The target is a bacterial TfoX/Sxy family protein.

Target sequence: MAWKKPPESLIKAFLAALPDDPQAQRRKMFGFPCCFVNGQMFTGVHQDSVVVRLPQEQRDELIASGGAPFVPMPGRTMKEYIVVPVALQSDPAGLALWISKAFDYARSLPPKAATNPGGPRAAPRRRPVLPS

Starting nanobody, numbered sequentially along the chain: QVQLQESGGGLVQPGGSLRLSCAASGFTSSILLMRWYRQAPGEEREFVAFILIRNGYTNYADSVKGRFTISRDNGKNTLYLQMNSLKPEDTAVYFCVAYLSSYKTSWGQGTQVTVSS

This is the structural model for those sequences.
Amino acid sequence: MAWKKPPESLIKAFLAALPDDPQAQRRKMFGFPCCFVNGQMFTGVHQDSVVVRLPQEQRDELIASGGAPFVPMPGRTMKEYIVVPVALQSDPAGLALWISKAFDYARSLPPKAATNPGGPRAAPRRRPVLPS
Amino acid sequence: QVQLQESGGGLVQPGGSLRLSCAASGFTSSILLMRWYRQAPGEEREFVAFILIRNGYTNYADSVKGRFTISRDNGKNTLYLQMNSLKPEDTAVYFCVAYLSSYKTSWGQGTQVTVSS
Repeated sequence: MAWKKPPESLIKAFLAALPDDPQAQRRKMFGFPCCFVNGQMFTGVHQDSVVVRLPQEQRDELIASGGAPFVPMPGRTMKEYIVVPVALQSDPAGLALWISKAFDYARSLPPKAATNPGGPRAAPRRRPVLPS
Repeated sequence: QVQLQESGGGLVQPGGSLRLSCAASGFTSSILLMRWYRQAPGEEREFVAFILIRNGYTNYADSVKGRFTISRDNGKNTLYLQMNSLKPEDTAVYFCVAYLSSYKTSWGQGTQVTVSS
């Protein structure tokens, strides 16, 4: 199955829906926009879809509304991530609501320690010294 | 592509039971989850139940919990909905829906369930 390039309109809608909060760190993964809080990815664009990380009850609710488990590669299911319903991608208020839920969930998780992006160093949190 | 065909609908008295079937064909290994929806005349489609294919996890709308059971038979690529203790409010066209690894959906054509004395 061929990988799909996300529509420009989807990227714009996604970026507009992200929290305006200093803790929300905008990144790119594999060339697609995503967002992290405390080292935890809570939302991103994958191909022509938006994914959100949610606790089980909210995952069930979103699946019932037309969402699906996130399987970025064959056989690899990312357990806490749901591909949002297609209808949500054209609903700015609904998309923002669910991304906000994902942000709140990821903020509640233990901080993910930044370690070793290149060699034996940790990057995102300030420590008195970074290894070279 | 995945093709879905529902069957097993019909007329039943209140308190009765029906078992709906949804036969899947085509690239069925691409199915990530399956859902039942229902739609009464003049109403929006209503979620009934889903099953995740990988681990068999299920969930139900509150209005059907304890009365309906979703299941599947991997050997036949068939999804079932066992409906017990049927009420007039359950009257609707029931749709089977598959969500695929392409992140697209495939819908069946529906099967009518009528609960009336």

The structures here are all models, so every effect on binding is a prediction rather than a measurement.

The first variant changes Arg54 to Gln and Tyr57 to Arg in the nanobody's CDR2. Arg54 only grazes the target's Gly75 and Thr77, while Tyr57 lies against target Gln56 and Asp60 and hydrogen-bonds to the aspartate. Predicted binding is stronger, and this becomes the reference. Gln54 hydrogen-bonds to Thr77, and Arg57 keeps the Gln56 contact while forming a salt bridge with Asp60, although the binder's Asn59 loses its hydrogen bond to that aspartate. Either new interaction could account for the gain.

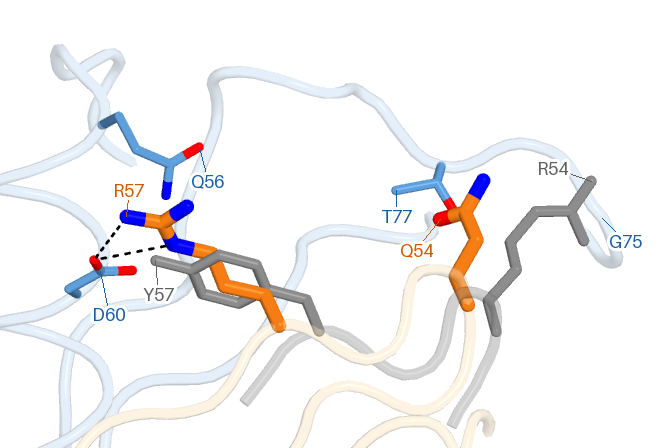
Tyr57 to Arg and Arg54 to Gln near target Gln56, Asp60, Gly75 and Thr77, with old side chains gray, new ones orange and target residues blue. The close-ups each come from a single predicted structure, whose polar contacts are dashed; the description keeps to bonds found in a majority of the models.

Next is Arg35 to Lys in CDR1. The arginine hydrogen-bonds to the target backbone at Ile63, Gly66 and Gly67. With lysine, predicted binding is much weaker. Lys35 reaches only Ile63, and new contacts from the binder's Tyr37 and Tyr103 do not compensate. Since the charge is unchanged, the likely loss is arginine's broad guanidinium group, which can serve several backbone carbonyls where a helix turns into a loop.

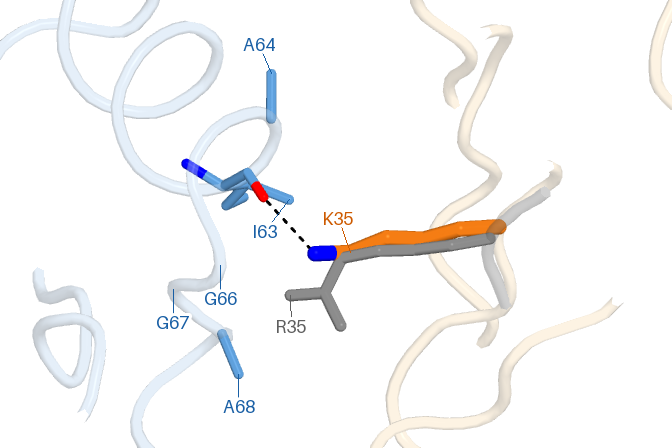
Arg35 to Lys beside target Ile63, Ala64, Gly66, Gly67 and Ala68.

Phe50 to Trp in CDR2 comes paired with Tyr103 to Ile in CDR3. Phe50 rests on the target's Asp60, Ile63 and Ala64, and Tyr103 hydrogen-bonds to the backbone of target Val71. The pair makes predicted binding far weaker, and the model cannot place the nanobody reliably. Tryptophan may crowd the helix, and isoleucine has no hydroxyl to offer, but the effects cannot be separated.

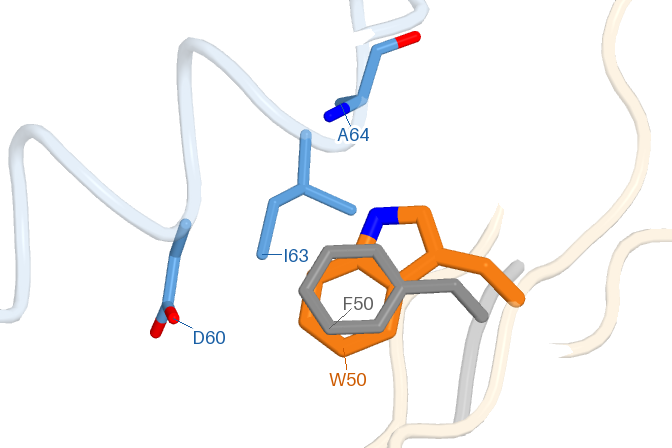
Phe50 to Trp with target Asp60, Ile63 and Ala64.

Arg57 to Trp replaces the residue that touches target Gln56 and pairs with Asp60. Predicted binding is much weaker, with no dependable docking arrangement. A bulky, neutral indole cannot form the salt bridge and may fit poorly on this polar patch.

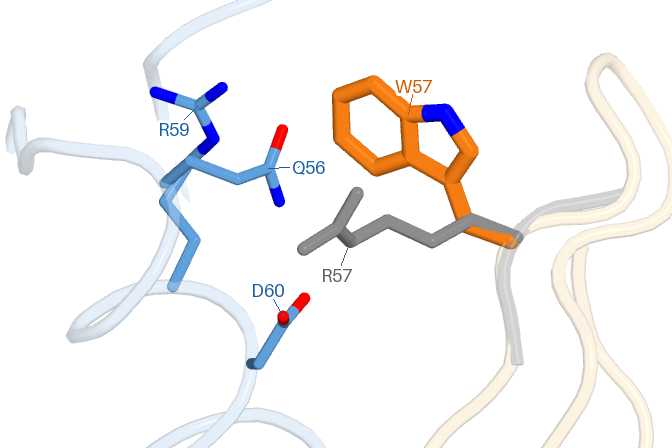
Arg57 to Trp, overlaid on the reference pose, near target Gln56, Arg59 and Asp60.

In CDR1, Leu33 to Trp alters a side chain nestled against the target's Ile63, Ala68 and Pro69. The result is far weaker predicted binding and an uncertain placement. Tryptophan is hydrophobic enough for these neighbors, so its size is the likelier problem.

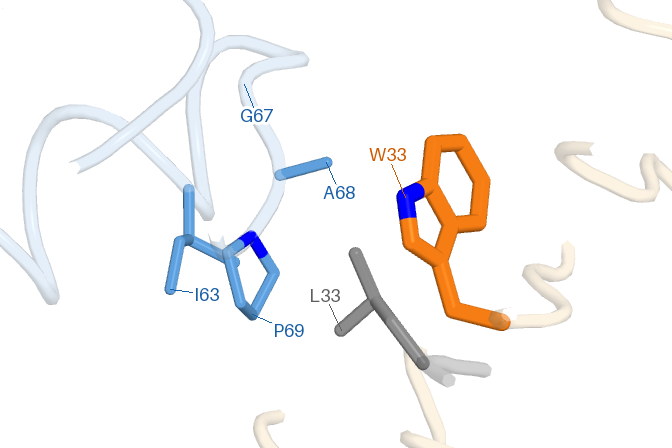
Leu33 to Trp among target Ile63, Gly67, Ala68 and Pro69.

Leu33 to Arg puts a charge against the same three target residues. Predicted binding is again much weaker, and no trustworthy complex emerges. Arginine is long, and these nonpolar side chains offer nothing to balance its charge, so both size and polarity may count against it.

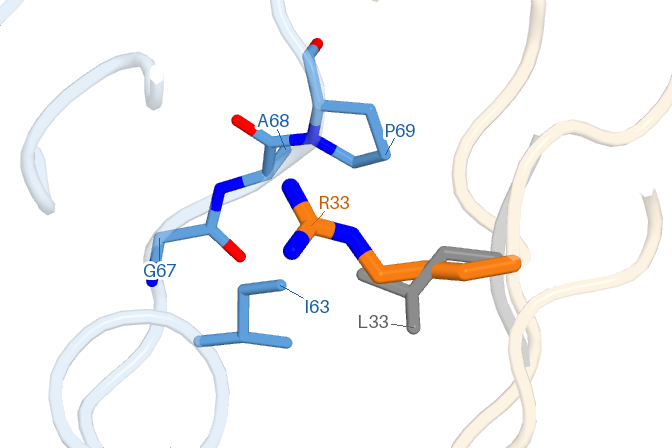
Leu33 to Arg, overlaid on the reference pose, with target Ile63, Ala68 and Pro69.

Leu33 to Val shortens the side chain facing Ile63, Ala68 and Pro69. This variant has stronger predicted binding and becomes the reference. Val33 keeps Ile63 and Ala68 but no longer reaches Pro69, and the binder's framework Tyr37 gains a hydrogen bond to the backbone of target Ala64. Taken with tryptophan and arginine, this suggests a tight nonpolar site where a compact residue lets the surfaces settle together.

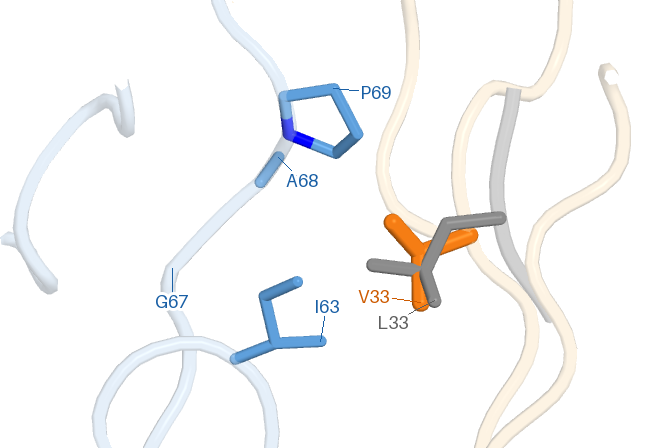
Leu33 to Val next to target Ile63, Ala68 and Pro69.

In CDR3, Tyr99 to Trp enlarges a ring that leans on the target's Ala68. Predicted binding is weaker. Trp99 keeps that contact and also reaches target Val83, so the contacts alone do not explain the loss. The extra bulk may be awkward to accommodate.

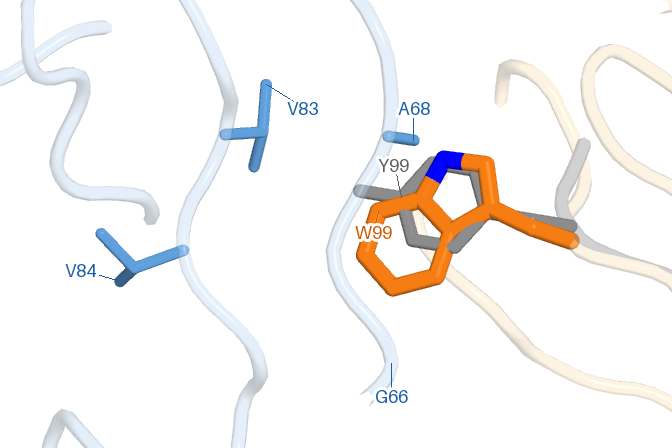
Tyr99 to Trp near target Gly66, Ala68, Val83 and Val84.

Arg57 to Gln puts a neutral amide in place of the side chain that meets target Gln56 and Asp60. This weakens predicted binding. Gln57 just brushes Gln56 and makes no contact with Asp60, suggesting that polarity alone cannot replace arginine's charge and reach.

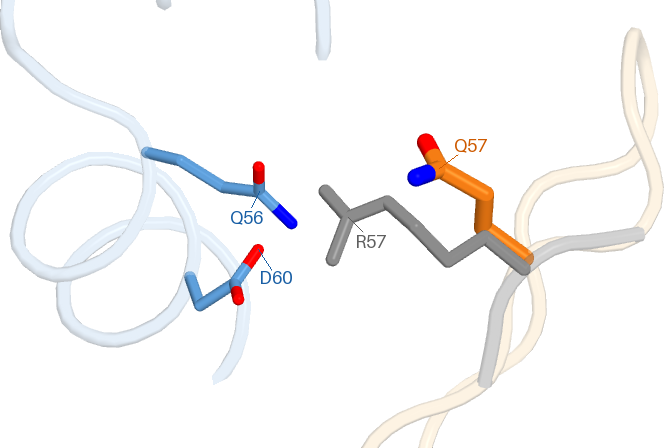
Arg57 to Gln with target Gln56 and Asp60.

Another variant combines Leu32 to Tyr in CDR1 with Tyr103 to Ser. Leu32 touches the target's Val71, and in the current reference Tyr103 sits against target Ser49. Together they give much weaker predicted binding. Tyr32 still contacts Val71, while Ser103 only skims Asp48 and Ser49. Losing the large ring at 103 is a plausible cause, but the added bulk at 32 could also contribute.

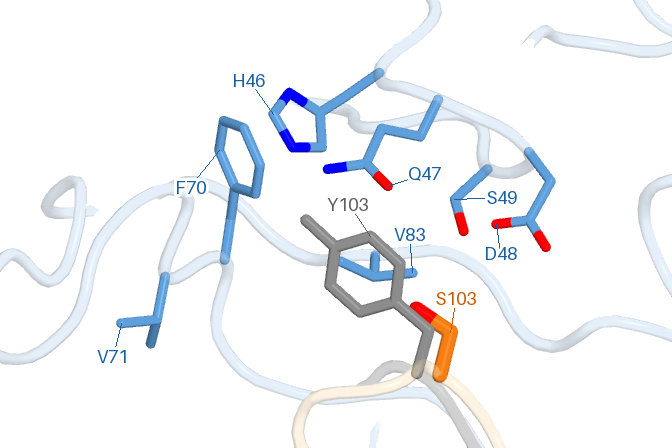
Tyr103 to Ser near target His46, Asp48, Ser49, Val71 and Val83.

Phe50 to Ser removes the ring covering the target's Asp60, Ile63 and Ala64. Predicted binding comes out weaker. Ser50 makes only a glancing contact with Ile63, and the binder's Tyr37 loses its hydrogen bond to Ala64. A small polar residue probably leaves this face of the helix poorly covered.

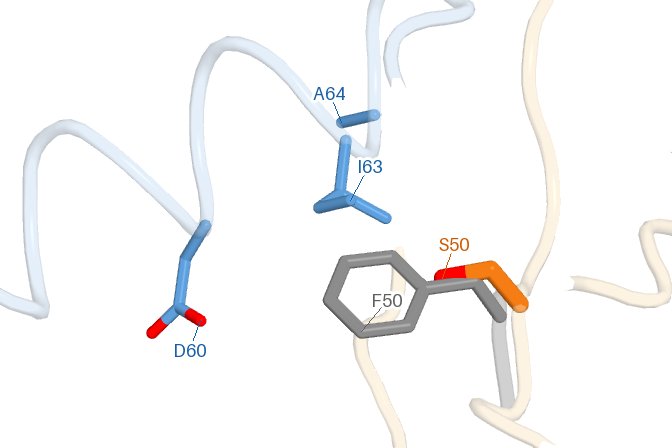
Phe50 to Ser beside target Asp60, Ile63 and Ala64.

Arg57 to Asn places a short amide where arginine touches target Gln56 and bridges to Asp60. Here too, predicted binding is weaker. Asn57 has no consistent contact with the target. Tryptophan, glutamine and asparagine all fall short of arginine, which supports the idea that the salt bridge matters.

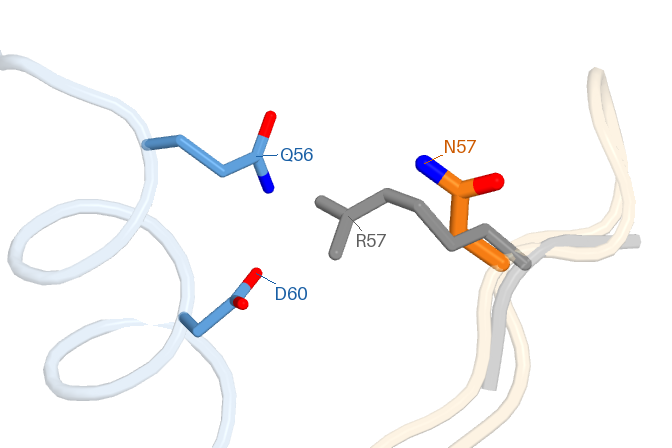
Arg57 to Asn with target Gln56 and Asp60.

Tyr99 to Thr swaps the ring on target Ala68 for a small, branched side chain. Predicted binding is stronger, making this the new reference. Thr99 still touches Ala68, and the gains appear at other binder positions: Arg35 picks up a hydrogen bond to the backbone of target Gly66, while Tyr103 now contacts Ala68 and hydrogen-bonds to the Val71 backbone. Less bulk at 99 seems to give these residues room, which also fits the tryptophan result.

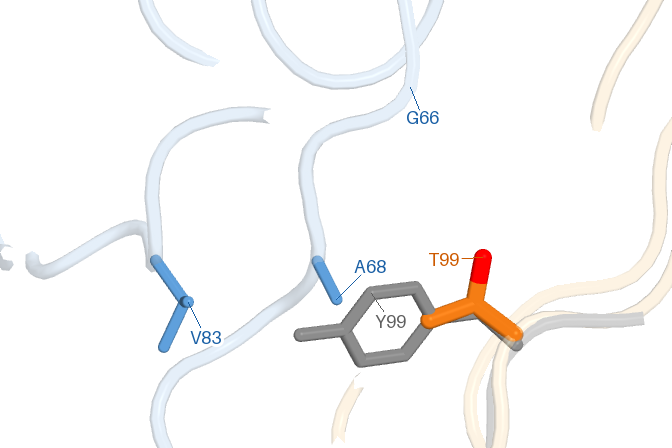
Tyr99 to Thr near target Gly66, Ala68 and Val83.

Arg57 to Lys is then combined with Tyr103 to Trp. Arg57 holds its contacts with target Gln56 and Asp60, and Tyr103 lies against Ala68 and Val83 while bonding to the Val71 backbone. Predicted binding is far weaker, and the model finds no convincing way to dock the variant. Lysine keeps the charge with less reach, and tryptophan replaces the hydroxyl-bearing ring with a larger one. Either could be responsible, so lysine alone remains untested at 57.

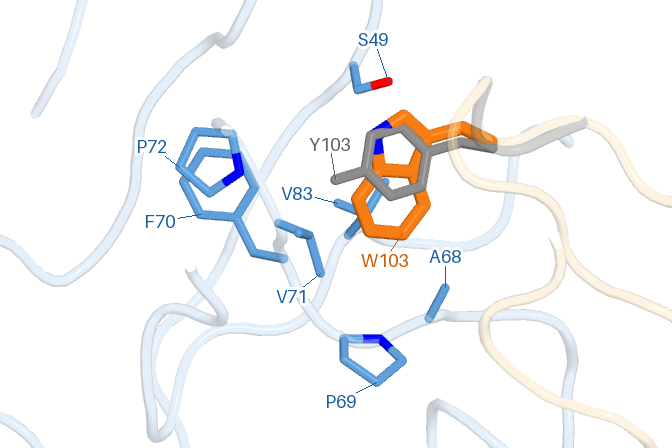
Tyr103 to Trp, overlaid on the reference pose, near target Ser49, Ala68, Val71 and Val83.

Phe50 to Leu puts an aliphatic side chain where the ring now meets target Asp60 and Ile63. The substitution gives weaker predicted binding. Leu50 touches Ile63 and Ala64 but not Asp60. Elsewhere, the binder's Arg35 and Tyr37 lose their hydrogen bonds to Gly66 and Ala64, and Asn59 comes away from Asp60. As with serine, the effect spreads beyond position 50, suggesting that the flat ring helps seat its neighbors and that hydrophobicity alone is not enough.

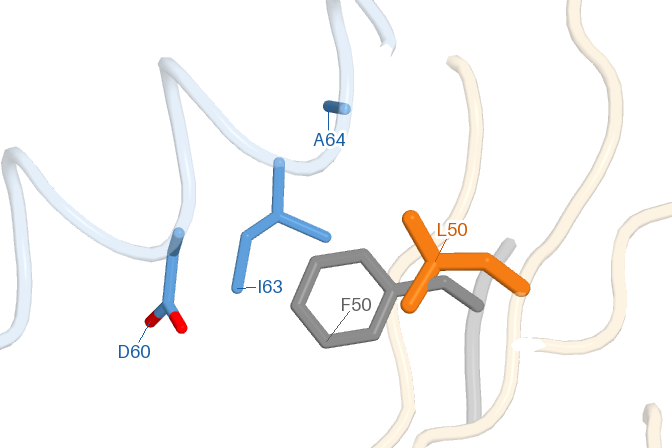
Phe50 to Leu with target Asp60, Ile63 and Ala64.

The best design overall carries Leu33 to Val, Arg54 to Gln, Tyr57 to Arg and Tyr99 to Thr. Its predicted binding is much stronger than that of the starting nanobody, and its interface is modeled with confidence.

Final sequence: QVQLQESGGGLVQPGGSLRLSCAASGFTSSILVMRWYRQAPGEEREFVAFILIQNGRTNYADSVKGRFTISRDNGKNTLYLQMNSLKPEDTAVYFCVATLSSYKTSWGQGTQVTVSS

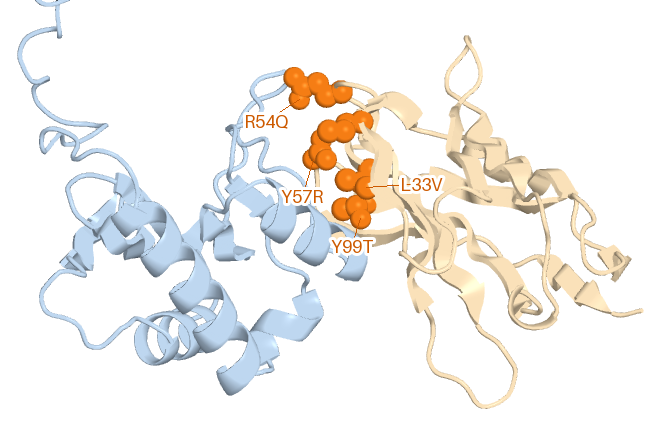
The final complex, with the target pale blue, the binder pale orange and the side chains that differ from the start as orange spheres.

The predictions favor a binder that covers the target's helix from Gln56 to Ala64 and the loop that follows. Along the helix, they favor arginine at binder position 57 to pair with Asp60, and phenylalanine at 50 over Asp60 and Ile63. At the helix end, arginine at 35 bonds to the backbone of Ile63, Gly66 and Gly67, while the binder's Tyr37 and Phe47 engage Ala64.

Around target Ala68 and Pro69, compact side chains do best: valine at 33, which touches both in the final model, and threonine at 99. The binder's Leu32 and Leu52 add nonpolar contact with Val71 and Pro69, respectively. Gln54 bonds to target Thr77, and Tyr103 to the Val71 backbone. Both look worth keeping, though neither position was changed on its own.

The predictions argue against tryptophan at 33, 57 or 99, arginine at 33, neutral amides at 57, and serine or leucine at 50. Even the conservative swap to lysine at 35 carries a large predicted cost.